The target is an SH3b domain-containing protein from the Sinorhizobium/Ensifer group.

Target sequence: MFLRAAACALLLMPVAASAAEGFATANVNMRSGPSTYYPAVTVIPVGESVEIHGCLSESPWCDVSFYGGRGWVAGRYVQAAYRSSRVYVEPEYYRPLGIPTVVFEFDSYWDRNYRGRDFYRDRDRWRHDRDWDRERERDRPEWERRQVRERRDWEHDRERERREWEPERGSDDDRWRRIEGAEREQSRRERLYDGQRTIVECDAGDFRCEE

Starting binder sequence: MPNENRPLVVHNGGTLYRMKDKEAFFAELARRLGRSPEEVIAEAERLGLSFAEATFQLAFQMDDAELRRVLEEYRRR

In silico complex, binder last:
């Protein structure tokens, strides 16, 4: 005979912080734009998590946050949980992962995130579109083009070898350590671009503390 | 030496800095951002951040030139 409207459970659930969480599978540059052309902002260590805000529709580059910094990471170095496994963040997984597609607009992205960075002063140099890059590629000496191709091929070979070694890792500890050492060395060679900033309390072997 | 076990190392613009007095460096970053160092430390503790992580979040809010000036000042201290 009387109603007590249960107060609608106003579960004032705080809005969940962000869409997708990803995890770095290697030491990876976080860059100021969605290609290796753009200056690096910092290096994300293997195993660290990032917050994924969105990715490009036709290229596996994702806009992420890392410790309050903002930048772009190649999806082939980031995994997210999918059902009972982990998947690399590639365009076919954006929808199942709840990752929105975004576009990169250079001026607004740099103005929001990088006004105080040294490389921002040269932003006109970095504001090249794809047509400019193609024209520069035609003029680039052949030895530079070969160097870029060889480094890219080396990176793909390293990734394939790492996958092949993982099934054997439990049976040959010395090979496994050698592969990891090569991956750390490659990441070390690529981590200290102009404009990078890192801050760490140093433990032995932290690549960010080595000169 | 108070930070002998785990020095704070900052890489900025191709230069590596080792901070002798990492607590003073942190406090100066906080003050330049208009924040109380004690408040920022308390917030970092609530969030489970390490000292380096808390310092990193402060430093990301600073211009490279301003950070460099603080780094140079505290390099010798």
């Amino acid at each position: 005979m009387f109603l007590r409207a249960a107060a609608c459970a106003l579960l004032l659930m705080p809005v969940a912080a962000s869409a997708a969480e990803g995890f770095a599978t290697a030491n990876v540059n976080m860059r100021s734009g969605p290609s290796t052309y753009y200056p690096a902002v910092t290096v994300i260590p293997v195993g660290e998590s990032v917050e994924i805000h969105g990715c490009l529709s036709e290229s596996p580059w994702c806009d992420v946050s890392f410790y309050g910094g903002r930048g772009w990471v190649a999806g082939r170095y980031v995994q997210a949980a999918y059902r009972s496994s982990r998947v690399y963040v590639e365009p076919e997984y954006y929808r199942p992962l709840g990752i929105p597609t975004v576009v990169f607009e250079f001026d607004s992205y740099w103005d929001r995130n990088y006004r105080g960075r040294d490389f921002y002063r040269d932003r006109d140099r970095w504001r090249h579109d794809r047509d400019w890059d193609r024209e520069r590629e035609r003029d680039r000496p052949e030895w530079e083009r070969r160097q870029v191709r060889e480094r890219r091929d080396w990176e793909h070979d390293r990734e394939r070898e790492r996958r092949e070694w993982e099934p054997e890792r439990g049976s040959d500890d010395d090979r496994w350590r050698r592969i990891e050492g090569a991956e750390r060395e490659q990441s070390r060679r690529e981590r200290l671009y102009d404009g990078q900033r890192t801050i760490v309390e140093c433990d032995a072997g932290d690549f960010r503390c080595e000169e | 030496m108070p930070n002998e076990n785990r020095p704070l190392v900052v890489h900025n613009g191709g230069t590596l800095y080792r901070m002798k007095d990492k607590e003073a460096f942190f406090a100066e970053l906080a003050r330049r951002l208009g924040r109380s160092p004690e408040e920022v430390i308390a917030e970092a503790e609530r969030l489970g951040l390490s000292f380096a992580e808390a310092t990193f979040q402060l430093a990301f809010q600073m211009d490279d030139a301003e950070l460099r000036r603080v780094l140079e000042e505290y390099r010798r201290r």

All structures and outcomes here were predicted by computation, and none was checked by experiment.

The first variant made the replacements H11E and D63P in the starting binder. H11, on the first strand, had paired its backbone with target T198, and D63, in a loop, had rested against target G116. Basically, the pair pushed predicted binding downward. No reliable bound arrangement emerged, so contacts could not explain the loss, and the start remained the running best.

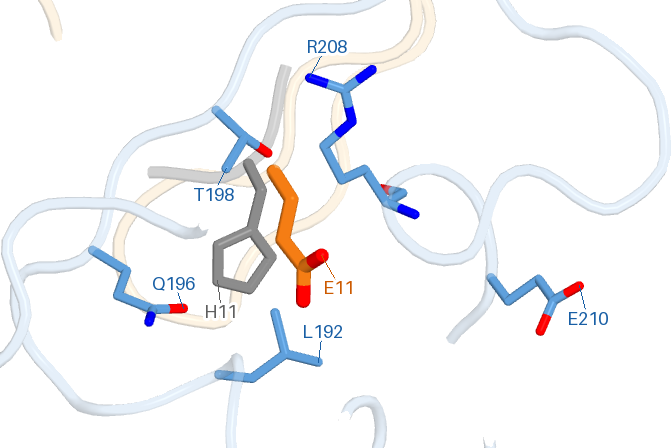
H11E is overlaid on the earlier pose near target Q196 and T198, with the old side chain gray, the new one orange and target residues blue. Only one of the repeated predictions is pictured each time, with dashes for its possible hydrogen bonds; the text goes by what most predictions agree on, which may be fewer bonds.

The binder was next changed by E4D and F56Q. Loop residue E4 had no stable partner, while F56, on the third helix, had lain against target Y67, T198 and I199. What followed for predicted binding was a large enhancement, and this became the running best. Q56 hydrogen-bonded to target T42 and touched F66 and I199, whereas D4 merely sat near the like-charged target E201. The new hydrogen bond may have helped, but neither replacement was tested alone.

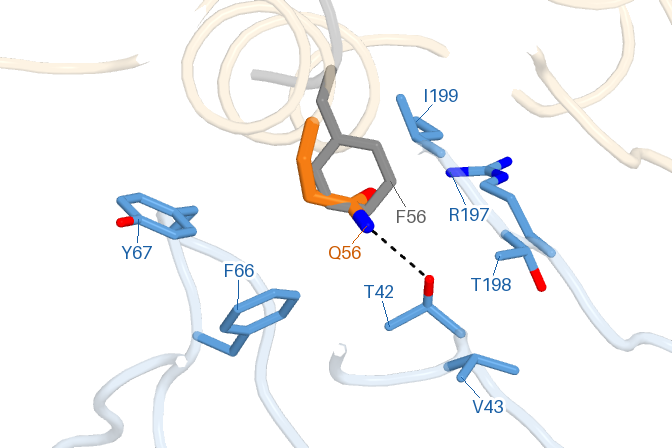
F56Q is shown among target T42, F66, Y67 and I199.

H11E, F60D and D64P came together. H11 had bonded to the backbones of target T198 and R208, and F60, on the third helix, had covered a target patch including M30, V41 and F66. D64, on the fourth helix, had formed salt bridges with target R117 and R197. From what the model said, the trio likely diminished binding greatly. The binder could not be placed with confidence; charge on a greasy patch and lost salt bridges were plausible causes.

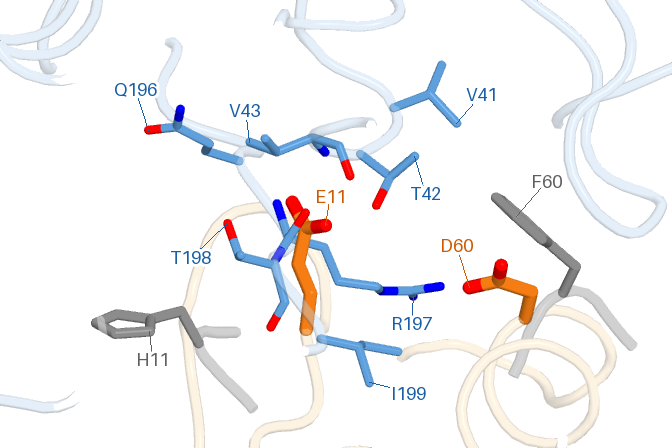
F60D and H11E are overlaid on the earlier pose near target V41, T42 and T198.

Another variant combined H11L, F60D and D63P, at binder positions that had met target T198, the patch around F66, and G116, respectively. These pushed modelled binding far downward, leaving no dependable pose. F60D was again a suspect, though proline could also have distorted the loop.

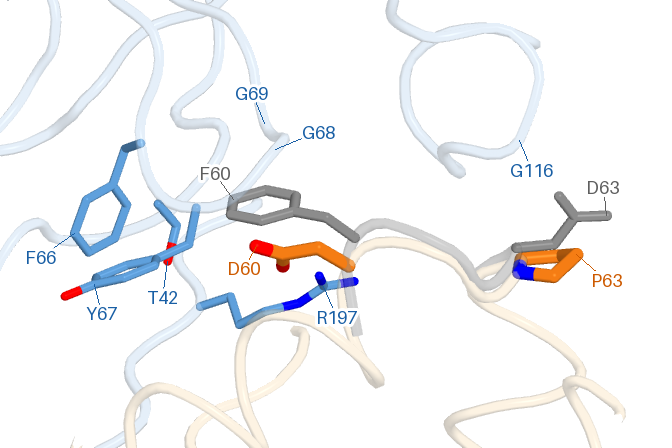
F60D and D63P are overlaid on the earlier pose beside target F66, G69 and G116.

The binder was then changed by Q56I, Q57Y and L67E. Q56 had bonded to target T42, its neighbour Q57 had touched target Y67, and L67, on the fourth helix, had leaned on target R197. What followed was severe impairment of predicted binding. In a different pose, I56 met target F66 and Y67, Y57 only grazed that tyrosine, and E67 had no lasting contact. Glutamate apparently could not replace leucine's packing, even against an oppositely charged arginine.

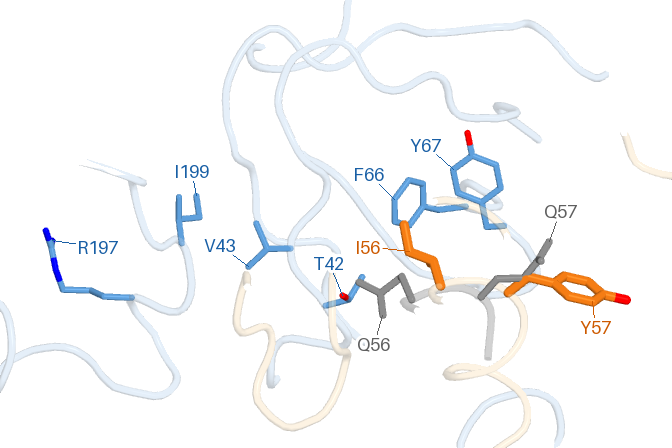
Q56I and Q57Y are shown with target T42, F66 and Y67.

L16F was paired with Q56F. L16, on the second strand, had touched target C209 and E211, and Q56 had met target T42, F66 and I199. From what the model said, the pair likely weakened binding sharply. No trustworthy complex was available to show how the added rings fitted.

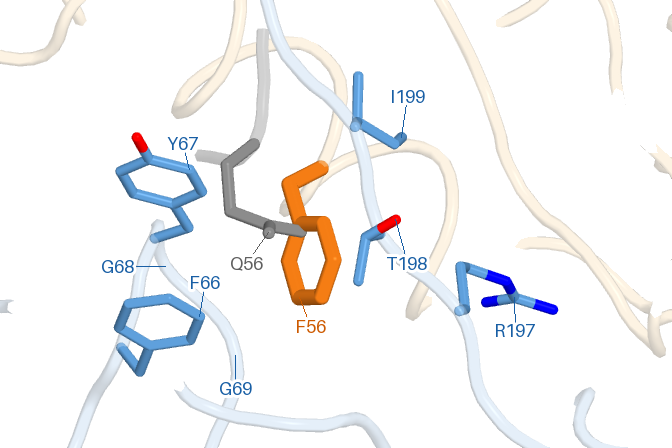
Q56F is shown near target F66, Y67 and I199.

R6K, H11W and D64N followed. Loop residue R6 had formed salt bridges with target E201 and D203, H11 had paired with target T198, and D64 had bridged to target R117 and R197. Basically, the set drove predicted binding steeply downward, and the pose became uncertain. Asparagine preserves aspartate's shape but not its charge, which may have mattered, as may tryptophan's bulk.

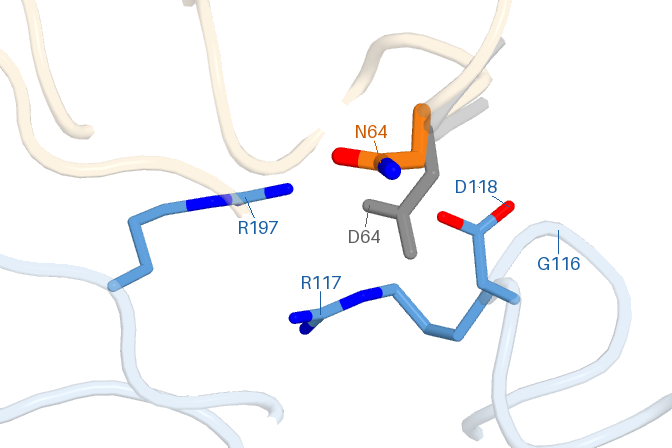
D64N is overlaid on the earlier pose among target G116, R117, D118 and R197.

The binder was changed by L16F, Q56F and F60N. L16 had contacted target C209 and E211, while Q56 and F60 had both reached target T42 and F66. What followed for computed binding was enhancement, giving a new running best. F16 spread across target L192, C209, E210 and E211, and F56 nestled among target T42, F66, Y67, R197 and I199. N60 hydrogen-bonded to target R197 and the backbone of Y67.

Only F60N separated this variant from the earlier L16F and Q56F pair, so it made the difference in that background. Perhaps phenylalanines at 56 and 60, one helical turn apart, had competed for space, and the smaller asparagine made room while adding polar bonds.

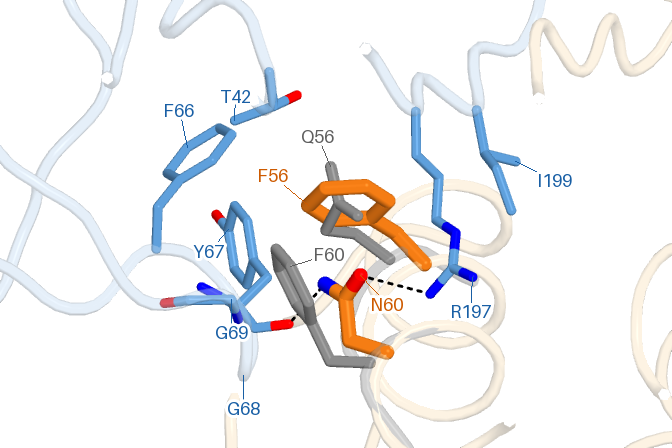
F60N and Q56F are shown with target F66, Y67, G68 and R197.

Next came V10I, F16Y and R18Q, all on the binder's strands. V10 had touched target I199, F16 had covered the target's L192 and C209 patch, and R18 had just brushed C209. From what the model said, these likely diminished binding. I10 kept its partner and Q18 had none, while Y16 retained only target E210 and E211. Tyrosine's hydroxyl may have suited the nonpolar part of that patch poorly.

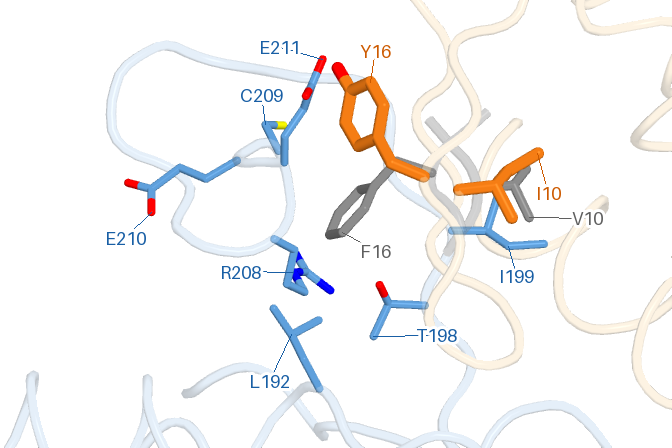
F16Y and V10I are shown near target L192, I199, C209 and E211.

P7F was combined with H11M. Loop residue P7 had made a backbone hydrogen bond with target C202, and H11 by now touched target L192 and D194 and bonded to Q196 and T198. The replacements pushed expected binding far downward. Without a credible pose, disturbed strand pairing was only a possible explanation.

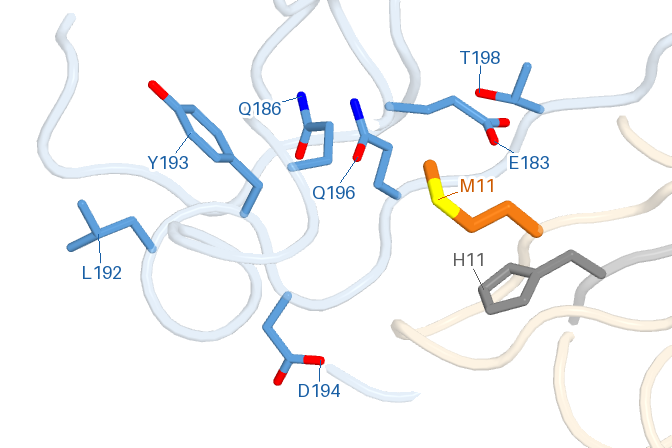
H11M is shown among target L192, D194, Q196 and T198.

The binder was changed by A52L and L67M. A52, on the third helix, had sat against target V200 and E201, and L67 against target R197. What followed was a large predicted impairment. The pose shifted: L52 met target I199 and E201, M67 still touched R197, and binder H11 lost target L192, D194 and Q196. The larger side chain at 52 may have wedged the binder out of position.

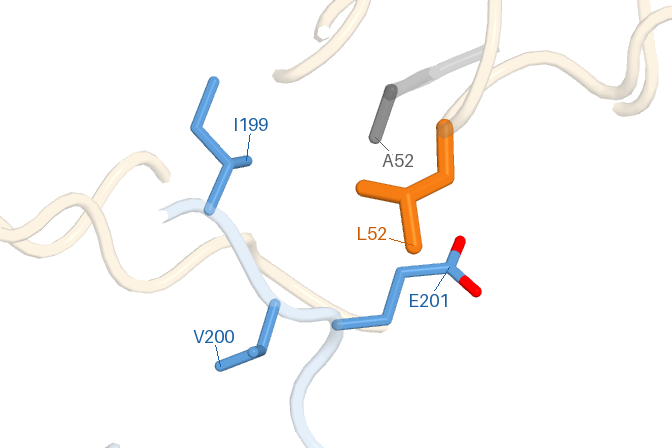
A52L is shown beside target I199, V200 and E201.

Another variant carried L8E, L49Y and F56Q. Strand residue L8 had rested on target I199, loop residue L49 on target Y67, and F56 on both. From what the model said, the combination likely reduced binding greatly, and no clear pose remained. Glutamine at 56 had belonged to an earlier running best, so charge beside target I199 was a reasonable suspect, although the surroundings of 56 had also changed.

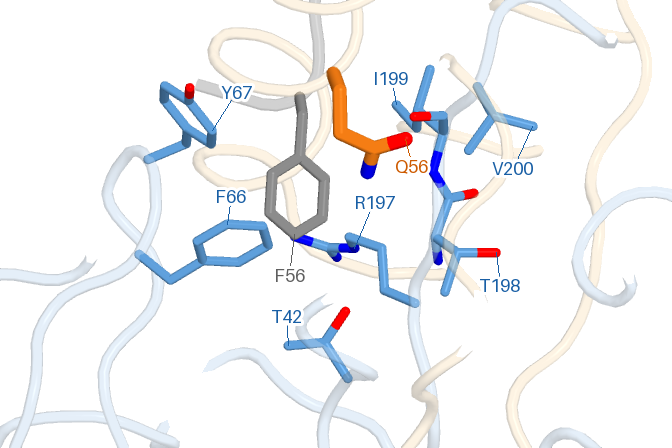
F56Q is overlaid on the earlier pose near target T42, F66, Y67 and I199.

F51H and L67R altered two helical positions. F51 had only skimmed target E201, while L67 had lain along target R197. Basically, they sent predicted binding sharply downward, with no settled placement. R67 might have repelled the target's arginine, or losing F51 might have loosened the binder's own fold.

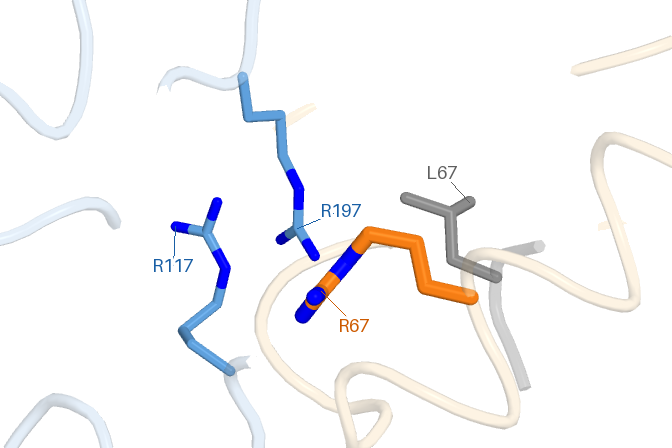
L67R is overlaid on the earlier pose beside target R117 and R197.

The binder was changed by L47P and F56L. L47, on the second helix, had no persistent target contact, whereas F56 had reached target T42, F66, Y67, R197 and I199. What followed for modelled binding was heavy impairment. L56 kept only R197 and I199, and P47 still had no partner. Reduced aromatic packing and a helix strained by proline could both have contributed.

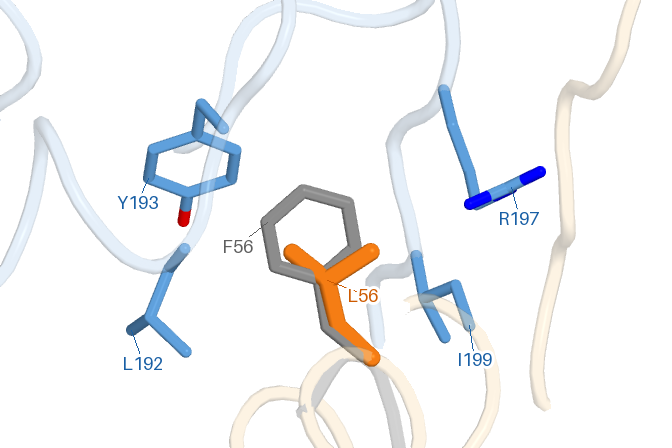
F56L is shown near target R197 and I199, with the old binder overlaid on the new pose.

H11K, F16K and S50W were tried together. H11 and F16 had both touched target L192, among other partners, and loop residue S50 had lightly met target E201. From what the model said, these likely cut binding substantially. The arrangement was unresolved, but lysines may have been poor substitutes for rings beside a leucine, despite nearby acidic residues.

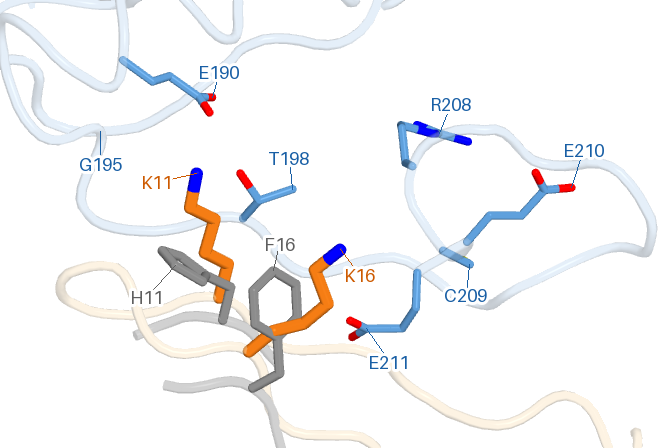
H11K and F16K are shown with target T198, C209, E210 and E211.

L8S was paired with E53N. L8 had contacted target I199, and E53, on the third helix, had hydrogen-bonded to target Y67 while lying near the like-charged E48. The pair pushed computed binding far downward and yielded no convincing pose. Any relief of repulsion was perhaps outweighed by lost packing or hydrogen bonding.

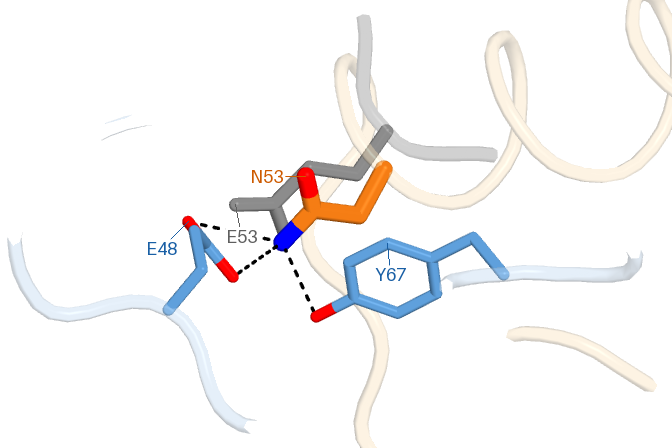
E53N is shown beside target E48 and Y67.

The best design overall was the variant made by L16F, Q56F and F60N, whose predicted binding was far better than the start's, with a confidently modelled interface. Because position 56 had returned to phenylalanine, it differed from the start only by E4D, L16F and F60N.

Final binder sequence: MPNDNRPLVVHNGGTFYRMKDKEAFFAELARRLGRSPEEVIAEAERLGLSFAEATFQLANQMDDAELRRVLEEYRRR

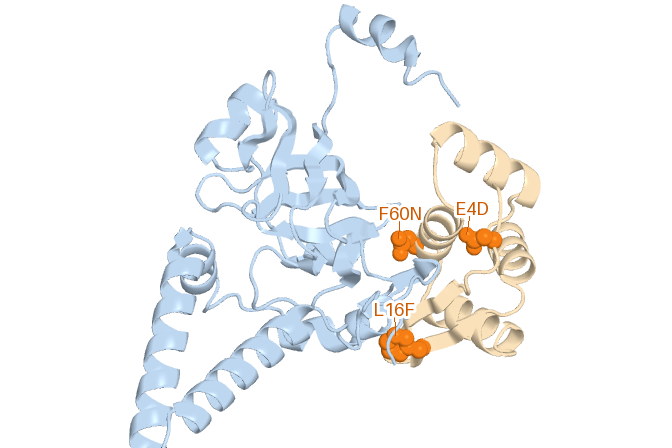
The whole final complex is shown with the target pale blue, the binder pale orange and side chains that differ from the start as orange spheres.

The predictions favored a binder whose P7, V9 and H11 paired by backbone with target C202, V200 and T198, with nonpolar L8 and V10 against target I199 and F16 over target L192 and C209. On the third helix, they favored a small A52, a hydrogen-bonding E53, and aromatic F56 together with small, polar N60 beside target F66 and Y67. Complementary charges surrounded these contacts: binder R6 and K22 met target E201, binder D64 met target R117 and R197, and binder R68 met target D118. Nonpolar L67 on the binder also lay against target R197.

The predictions disfavored variants that replaced binder H11, made position 8 polar, enlarged 52, put charge at 16, 60 or 67, removed it at 64, or introduced proline at 47, 63 or 64. Each of those replacements came with others, so these remained cautions about combinations. The best isolated preference was for asparagine over phenylalanine at 60 when positions 16 and 56 were both phenylalanine.